An arginine sits in the middle of this site, and acids on two different helices of the binder reach for it. The target is an aldolase from Rhodospirillales, and the binder is a designed miniprotein of 94 residues. The structures and the direction of every binding change described here were computed, not confirmed by measurement.

Target sequence: MDALQELKEAHENKFKHEQNILFKAKIRRNRLVGLWAGDLMELSKSDAEKYAEELVELHIKDTGRDRLQVKIVDDFNRHGVHKSEHRIERQIQDFMLQAIEAVKNE

Starting binder sequence: SPKKEYRHLAKDMKKLYEALLKGDYGKKISEEDKKTIERIVNSDSVDNYKDDAQILLKYLIKIFKTIDPEDIELYKDAKDLIKEFEELIKKINQ

Here is the predicted structure of the unmutated complex.
């Protein structure tokens, strides 16, 4: 039995599991962010759902850029929502933690 | 709407408060202040939001004075939340 090969395989399996959790969590996070932001922007329920879908699509097209925060900042400015970029970042982080926990408990 | 805005700020205050309790700042908040903060941030009612916003702002400023600026994320979090409560209160007082 090759202990080094077993260690490599265990590390690879852990990495793949973590990547799957992160992928699912980012989708859930972007939906949660979209519903939260839509509420603050006074969107109707239907329009808030469409907004959340749009944010999920941003993740699907992820090319390593963080477009989520930039989009929220711009949309808040257009809708007169007064929330700093730092507070928006904190909210996105909080939803990410929430989403990771939710995915782990599936 | 100012009432909806308050609901979001109260949730933000609750999160900041919970982070303070996990860290070293929980000992700097009196038990009387903890009771008042917890009553307000854990309430589902926004019937008294105008008064509650002013009360939360007062406690937030008191807490902010104890935050070490080297705790950068917590310091910025509290500072920005103060500004948001101040803007809400300006809208309420119009």
């Amino acid at each position: 039995m090759d202990a080094l090969q077993e260690l490599k395989e265990a590390h690879e399996n852990k990495f793949k599991h973590e990547q799957n959790i992160l992928f699912k969590a980012k989708i859930r996070r972007n939906r949660l962010v979209g519903l939260w932001a839509g509420d603050l922007m006074e969107l109707s329920k239907s329009d808030a759902e469409k907004y959340a879908e749009e944010l999920v699509e941003l993740h699907i097209k992820d090319t390593g850029r963080d477009r989520l925060q930039v989009k929220i900042v711009d949309d808040f400015n257009r809708h007169g929502v007064h929330k700093s970029e730092h507070r928006i970042e904190r909210q996105i982080q909080d939803f990410m933690l929430q989403a990771i926990e939710a995915v782990k408990n599936e | 709407s100012p009432k909806k805005e308050y609901r979001h700020l109260a949730k933000d205050m609750k999160k900041l408060y919970e982070a303070l309790l996990k860290g070293d700042y929980g000992k700097k908040i009196s038990e009387e202040d903890k009771k008042t903060i917890e009553r307000i941030v854990n309430s589902d009612s926004v019937d008294n939001y105008k008064d509650d916003a002013q009360i939360l702002l007062k406690y937030l400023i008191k807490i902010f004075k104890t935050i070490d600026p080297e705790d950068i994320e917590l310091y910025k979090d509290a500072k920005d939340l103060i500004k948001e409560f101040e803007e809400l209160i300006k809208k309420i007082n119009q």

That central residue is the target's Arg87. In the starting model, the binder's Asp12 (helix 1) and Asp77 (helix 5) both formed salt bridges with it, and Asp80 (helix 5) lay against it. The surrounding target surface is mixed in charge. Lys83, Arg87 and Arg90 make one part basic, with His82 and His86 close by, while Asp39, Glu42 and Asp94 supply acidic patches. The binder answered with opposite charges: Lys4 faced Asp39 and Glu42, Lys15 faced Asp94, and Glu84 faced Lys83. In each round below, one or more mutations were made in the best design so far, called the parent.

### Round 1: Lys15 to Tyr

This mutation replaced a long, positively charged side chain on helix 1 with an aromatic one. Against the parent, the Lys15 to Tyr variant lost on predicted affinity, so the starting design stayed the parent. Lys15 had formed a salt bridge with the target's Asp94. Tyrosine carries no positive charge and could not keep that bridge, which may have contributed to the loss. The new side chain's position was not modelled with confidence, so any contacts it made in exchange are unknown.

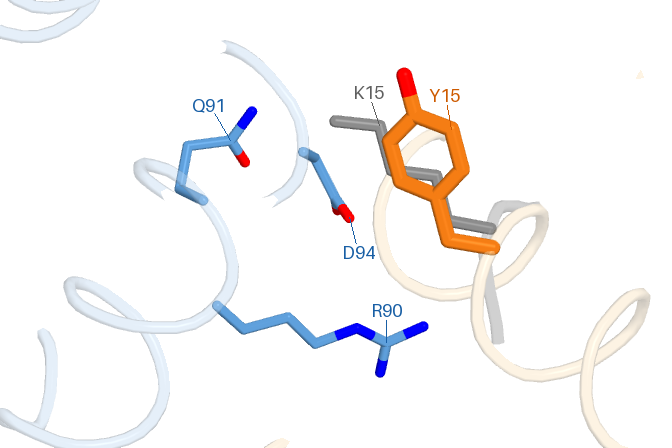
Close-up of Lys15 to Tyr, with the old side chain in gray, the new one in orange and the target's Arg90, Gln91 and Asp94 in blue. Only one of the repeated predictions is pictured each time, with dashes for its possible hydrogen bonds; some don't hold up in repeat predictions, and the text doesn't count them.

### Round 2: Lys4 to Arg, Leu16 to Ile and Leu81 to Val

Three mutations arrived together: Lys4 to Arg and Leu16 to Ile on helix 1, and Leu81 to Val on helix 5. Introduced into the binder, the set gave a predicted affinity that was improved, and this design became the parent.

Lys4 had bridged both Asp39 and Glu42 of the target. Arg4 kept the salt bridge with Asp39, added a hydrogen bond to that residue's backbone, and still lay against both acids, though its salt bridge with Glu42 was gone. Val81 rested more firmly against Arg87 than Leu81 had, while position 16 had no steady target contact before or after. Elsewhere, the binder's His8 now touched Asp39, and Lys15 gained a hydrogen bond to Gln91. Arginine can form several hydrogen bonds at once, which probably suits an acidic patch, but the gain belongs to the set and cannot be divided among its members.

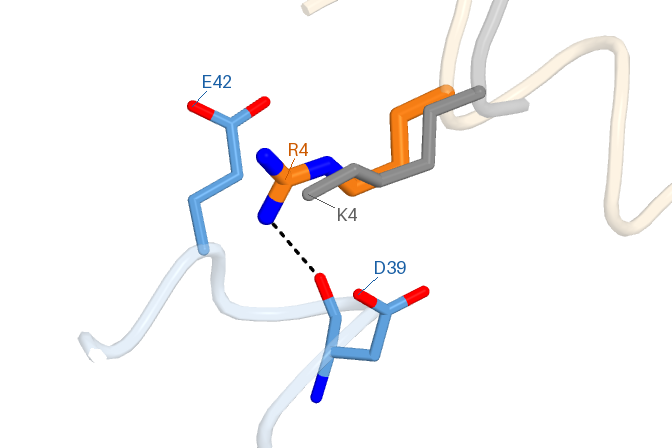
Close-up of Lys4 to Arg beside the target's Asp39 and Glu42.

### Round 3: Ser1 to Tyr, Lys76 to Gln and Asp80 to Ser

This round changed the loop at the binder's start and two positions on helix 5. Given these three mutations, the variant was expected to fall short of the parent in binding the target, and the parent was kept.

In the parent, the backbone of Ser1 hydrogen-bonded to the target's Glu42, Lys76 lay against His86, and Asp80 hydrogen-bonded to Ser84 while touching Arg87. None of the three replacements was placed reliably in the model. Serine is shorter than aspartate and has no charge to offer Arg87, a plausible part of the problem. With three changes at once, however, the loss cannot be assigned to any one of them.

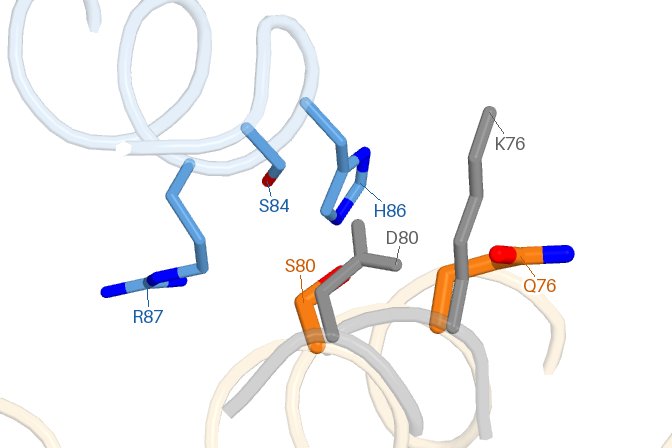
Close-up of Asp80 to Ser and Lys76 to Gln, with the target's Ser84, His86 and Arg87.

### Round 4: Asp80 to His

Here position 80 was changed alone, from a small acid to a larger ring. Against the parent, the Asp80 to His variant lost on predicted affinity by a wide margin, and the parent stood.

Asp80 had hydrogen-bonded to the target's Ser84 and sat against Arg87. Histidine gives up the negative charge and can even become positive, an unpromising exchange beside an arginine. That is an inference, since the model gave no dependable view of His80. Still, this single mutation shows that the predictions were sensitive to position 80 itself, which the previous round could not.

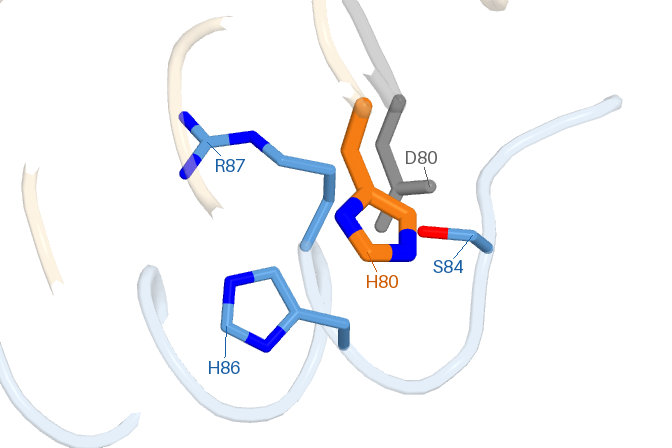
Close-up of Asp80 to His, with the target's Ser84, His86 and Arg87.

### Round 5: Arg4 to Ala

Alanine cut the side chain at position 4 back to a single methyl group. Introduced into the binder, Arg4 to Ala gave a predicted affinity that was compromised, and the parent kept its arginine.

Arg4 had held the target's Asp39 through a salt bridge and a hydrogen bond to its backbone, and had also lain against Glu42. Alanine has neither the charge nor the reach to replace those contacts, which likely explains the drop. The round supports having arginine rather than nothing much at position 4. It does not show that arginine beats the original lysine, because that change was never tested alone.

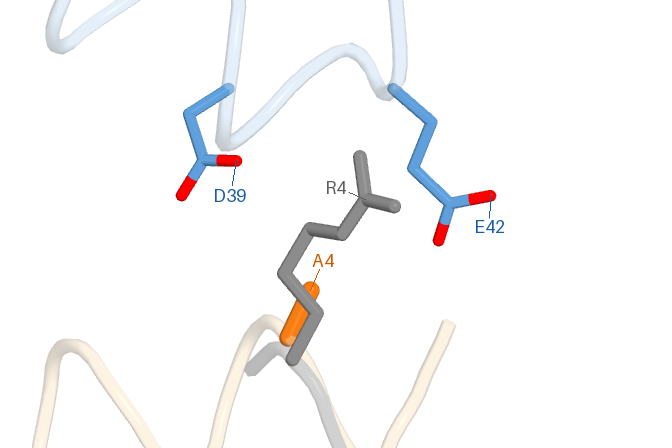
Close-up of Arg4 to Ala beside the target's Asp39 and Glu42.

### Round 6: Glu73 to Lys

This mutation reversed the charge at position 73 on helix 5. Given Glu73 to Lys, the variant was expected to fall far short of the parent in binding the target, and it was set aside.

In the parent, Glu73 made only marginal contact with the target's His86 and Arg90. A light touch can still matter when charge is involved: a lysine here would place a positive charge near Arg90, and repulsion is a reasonable guess at the cause. Lys73 itself was not confidently positioned.

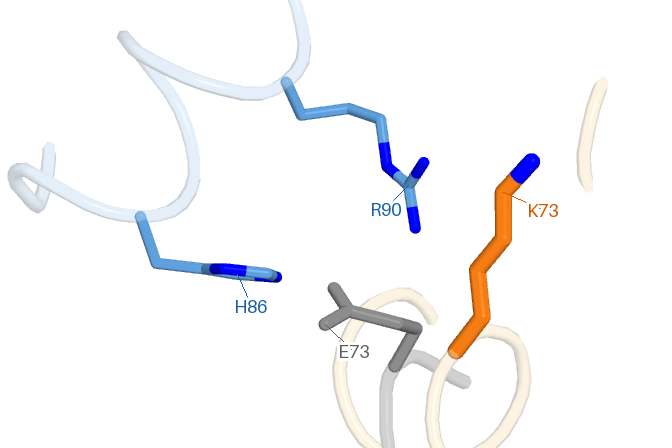
Close-up of Glu73 to Lys, with the target's His86 and Arg90.

### Round 7: His8 to Met

On helix 1, a polar ring gave way to a flexible, largely hydrophobic chain. Against the parent, the His8 to Met variant lost on predicted affinity, so His8 remained.

His8 had hydrogen-bonded to the target's Asp39 and lain against both Asp39 and Leu40. Methionine might have suited Leu40, but it is a poor partner for a charged aspartate, and losing that polar contact probably hurt. Where Met8 settled could not be read from the model.

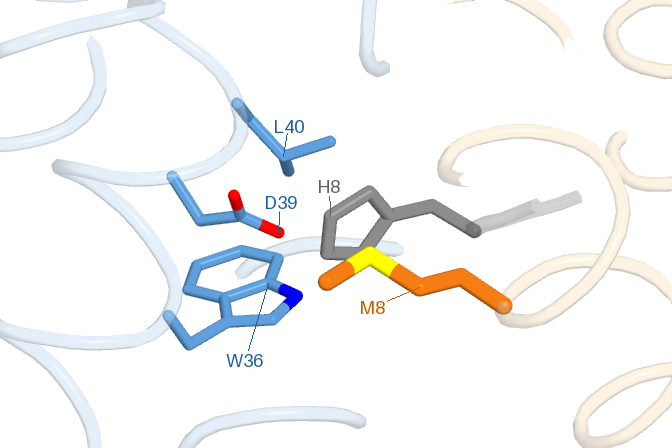
Close-up of His8 to Met, with the target's Trp36, Asp39 and Leu40.

### Round 8: Asp77 to Trp

A compact acid on helix 5 was replaced by the largest of the natural side chains. Introduced into the binder, Asp77 to Trp gave a predicted affinity that was badly compromised, and the parent was unchanged.

Asp77 had formed salt bridges with both Arg87 and Arg90 of the target and a hydrogen bond to His86. Tryptophan has no negative charge, so neither bridge could survive. Its bulk may have added to the trouble, but this round alone could not separate size from charge.

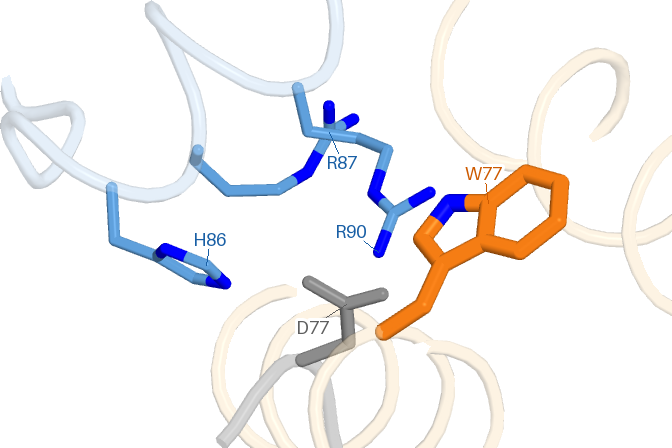
Close-up of Asp77 to Trp, with the target's His86, Arg87 and Arg90.

### Round 9: Glu84 to Pro

Further along helix 5, an acid was exchanged for proline. Given Glu84 to Pro, the variant was expected to fall far short of the parent in binding the target, and Glu84 was retained.

Glu84 had lain against the target's Lys83 and formed a salt bridge with it. Proline removes the charge and also tends to disrupt a helix, so the inferred cause is double: a lost partner for Lys83 and possible damage to the helix. The two effects cannot be told apart here.

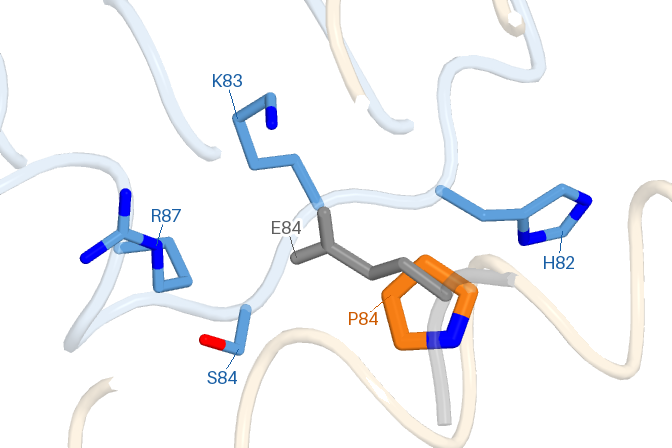
Close-up of Glu84 to Pro, the variant laid onto the earlier design's pose, with the target's His82, Lys83, Ser84 and Arg87.

### Round 10: Asp77 to Gln

Position 77 was revisited with a side chain that is polar but uncharged. Against the parent, the Asp77 to Gln variant lost heavily on predicted affinity, and the aspartate stayed.

Glutamine can still hydrogen-bond, yet it cannot form the salt bridges that Asp77 made with the target's Arg87 and Arg90. It is also far smaller than tryptophan. Since both replacements fared very poorly, the missing negative charge is the simplest shared explanation, though Gln77 had no reliable modelled position.

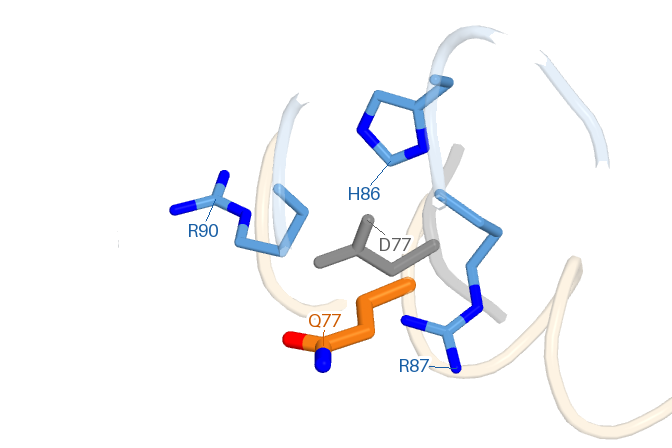
Close-up of Asp77 to Gln, with the target's His86, Arg87 and Arg90.

### Round 11: Glu84 to Leu

This mutation tested position 84 with a side chain that helices tolerate well. Introduced into the binder, Glu84 to Leu gave a predicted affinity that was severely compromised, and the parent carried on.

Leucine, unlike proline, should not break the helix, but it too lacks the charge that paired with the target's Lys83. The loss of that charge is therefore a likely cause in both rounds, whatever else proline may have done.

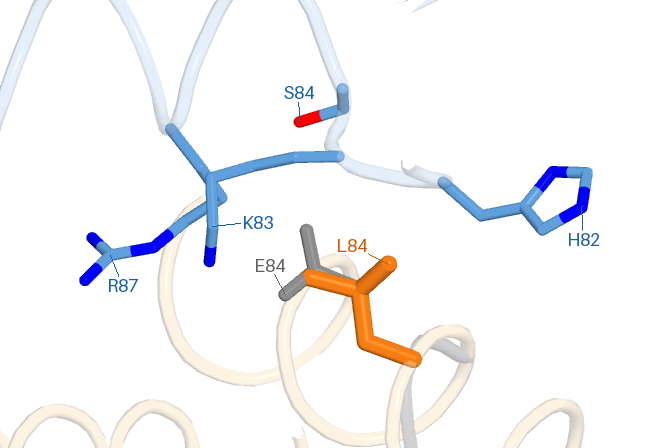
Close-up of Glu84 to Leu, the variant laid onto the earlier design's pose, with the target's His82, Lys83, Ser84 and Arg87.

### Round 12: His8 to Arg, Glu84 to Ala and Lys91 to Leu

This set combined one mutation on helix 1 with two on helix 5. Given all three, the variant was expected to fall far short of the parent in binding the target, and none was adopted.

His8 had contacted the target's Asp39 and Leu40, Glu84 had bridged Lys83, and Lys91 had only grazed His82. Alanine at 84 removes the same charge that proline and leucine did, so it may well have contributed. Arginine at 8 is harder to judge, because its charge should in principle suit Asp39. The combined result does not isolate any of the three.

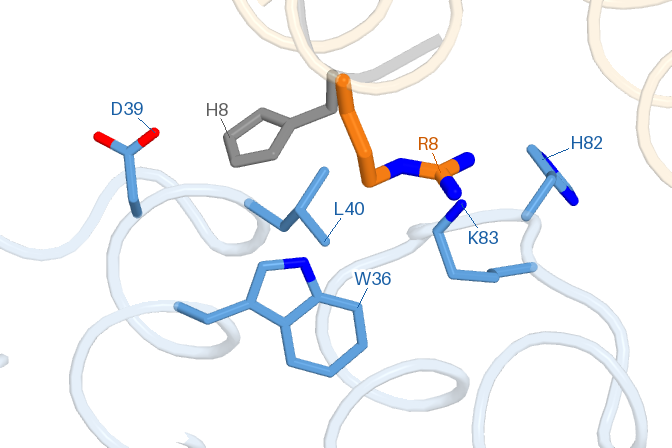
Close-up of His8 to Arg, the variant laid onto the earlier design's pose, with the target's Trp36, Asp39, Leu40, His82 and Lys83.

### Round 13: Glu87 to Leu

Near the end of helix 5, an acid was replaced by a hydrophobic side chain. Against the parent, the Glu87 to Leu variant won on predicted affinity and became the new parent.

Glu87 had made no steady contact with the target, so no established interaction was given up. Leu87 lay against the target's His82, and this added nonpolar contact is the probable source of the gain.

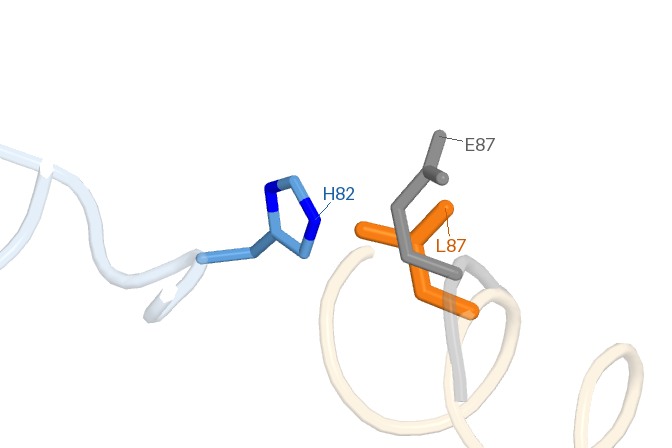
Close-up of Glu87 to Leu beside the target's His82.

### Round 14: Lys15 to Phe

Position 15 was changed again, this time to a purely hydrophobic ring. Introduced into the binder, Lys15 to Phe gave a predicted affinity that was improved, and the phenylalanine was carried forward.

The mutation gave up a hydrogen bond to the target's Gln91 and the salt bridge with Asp94. In return, Phe15 lay against Arg90 and Asp94. The binder's Glu73 also moved into fuller contact, touching His86 and Arg90 and hydrogen-bonding to His86 through its own backbone. The new packing, together with these contacts, presumably outweighed the lost polar ones.

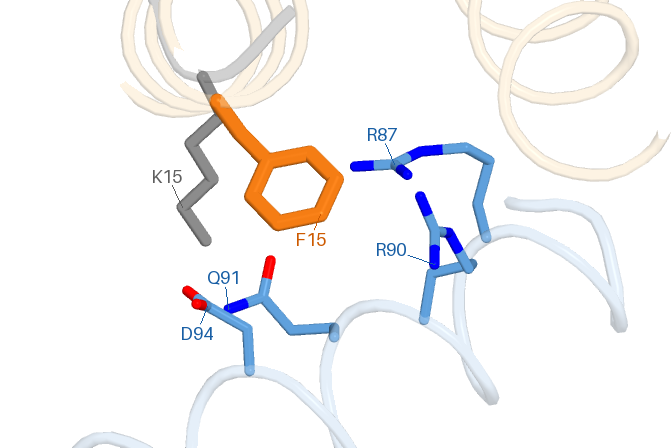
Close-up of Lys15 to Phe, with the target's Arg87, Arg90, Gln91 and Asp94.

### Round 15: Phe64 to Tyr

This mutation added a hydroxyl group to a ring on helix 4. Given Phe64 to Tyr, the variant was expected to equal the parent in binding the target, and the parent was left as it was.

Neither Phe64 nor Tyr64 had a steady contact with the target. A small change away from the interface would be expected to matter little.

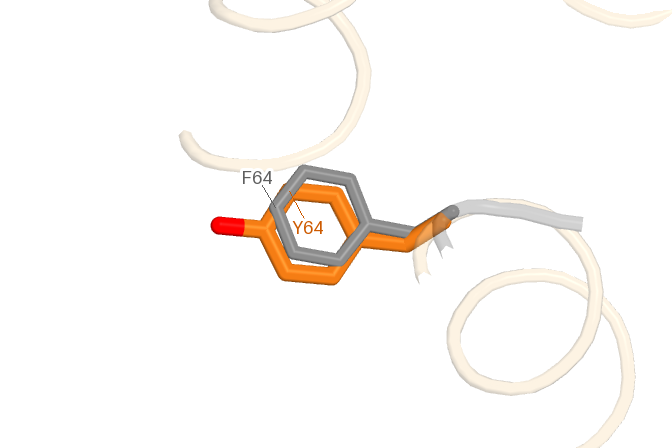
Close-up of Phe64 to Tyr, where no target residue is close enough to be drawn.

### Round 16: Phe15 to Tyr

The same small addition, a hydroxyl group, was now made at position 15. Against the parent, the Phe15 to Tyr variant lost on predicted affinity, and Phe15 was kept.

Tyr15 gained a hydrogen bond to the target's Arg90 and still touched Asp94, but it no longer lay against Arg90 as Phe15 had. Glu73's contacts with His86 and Arg90, gained alongside Phe15, disappeared too. The extra polar group apparently did not repay the lost packing.

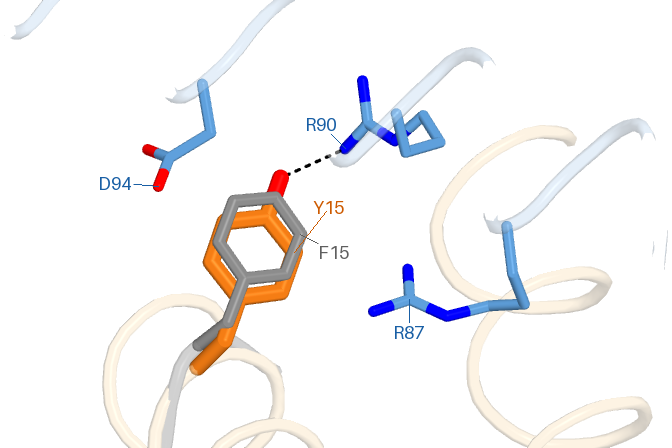
Close-up of Phe15 to Tyr, with the target's Arg87, Arg90 and Asp94.

### The best design

The best design overall was the one reached in Round 14. It carried Arg4, Phe15, Ile16, Val81 and Leu87, and was predicted to bind far better than the starting binder.

Final binder sequence: SPKREYRHLAKDMKFIYEALLKGDYGKKISEEDKKTIERIVNSDSVDNYKDDAQILLKYLIKIFKTIDPEDIELYKDAKDVIKEFELLIKKINQ

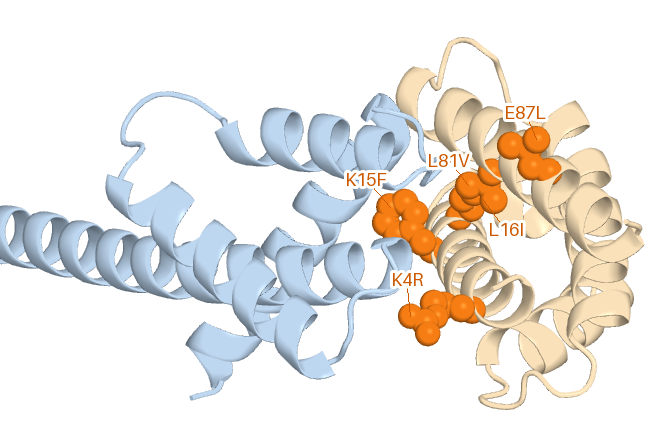
The whole final complex, with the target in pale blue, the binder in pale orange and the side chains that differ from the start as orange spheres.

### What this target wants from a binder

The predictions favor acids on helix 5 facing the target's basic patch. Asp77 met Arg87 and Arg90, Asp80 met Ser84 and Arg87, and Glu84 met Lys83. Every replacement tried alone at these positions was predicted to be far worse, and each gave up the negative charge. Glu73 belongs to the same group, and a positive charge there is best avoided. Asp12, which bridged Lys83 and Arg87, fits the pattern but was never tested.

On helix 1, the predictions favor side chains that can engage Asp39. Arg4 did so with charge and hydrogen bonding, and trimming it to alanine was costly, though its advantage over lysine remains unproven. His8 was preferred to methionine, while arginine there was tried only in company.

Hydrophobic side chains helped in two particular places: Leu87 against His82, and Phe15 against Arg90 and Asp94. Position 15 favored phenylalanine over tyrosine, so an aromatic ring alone was not enough. Greasy side chains are no general remedy, since leucine at 84 and tryptophan at 77 were both predicted to be very damaging. The predictions favor keeping the charged pairs intact and adding nonpolar contact around them.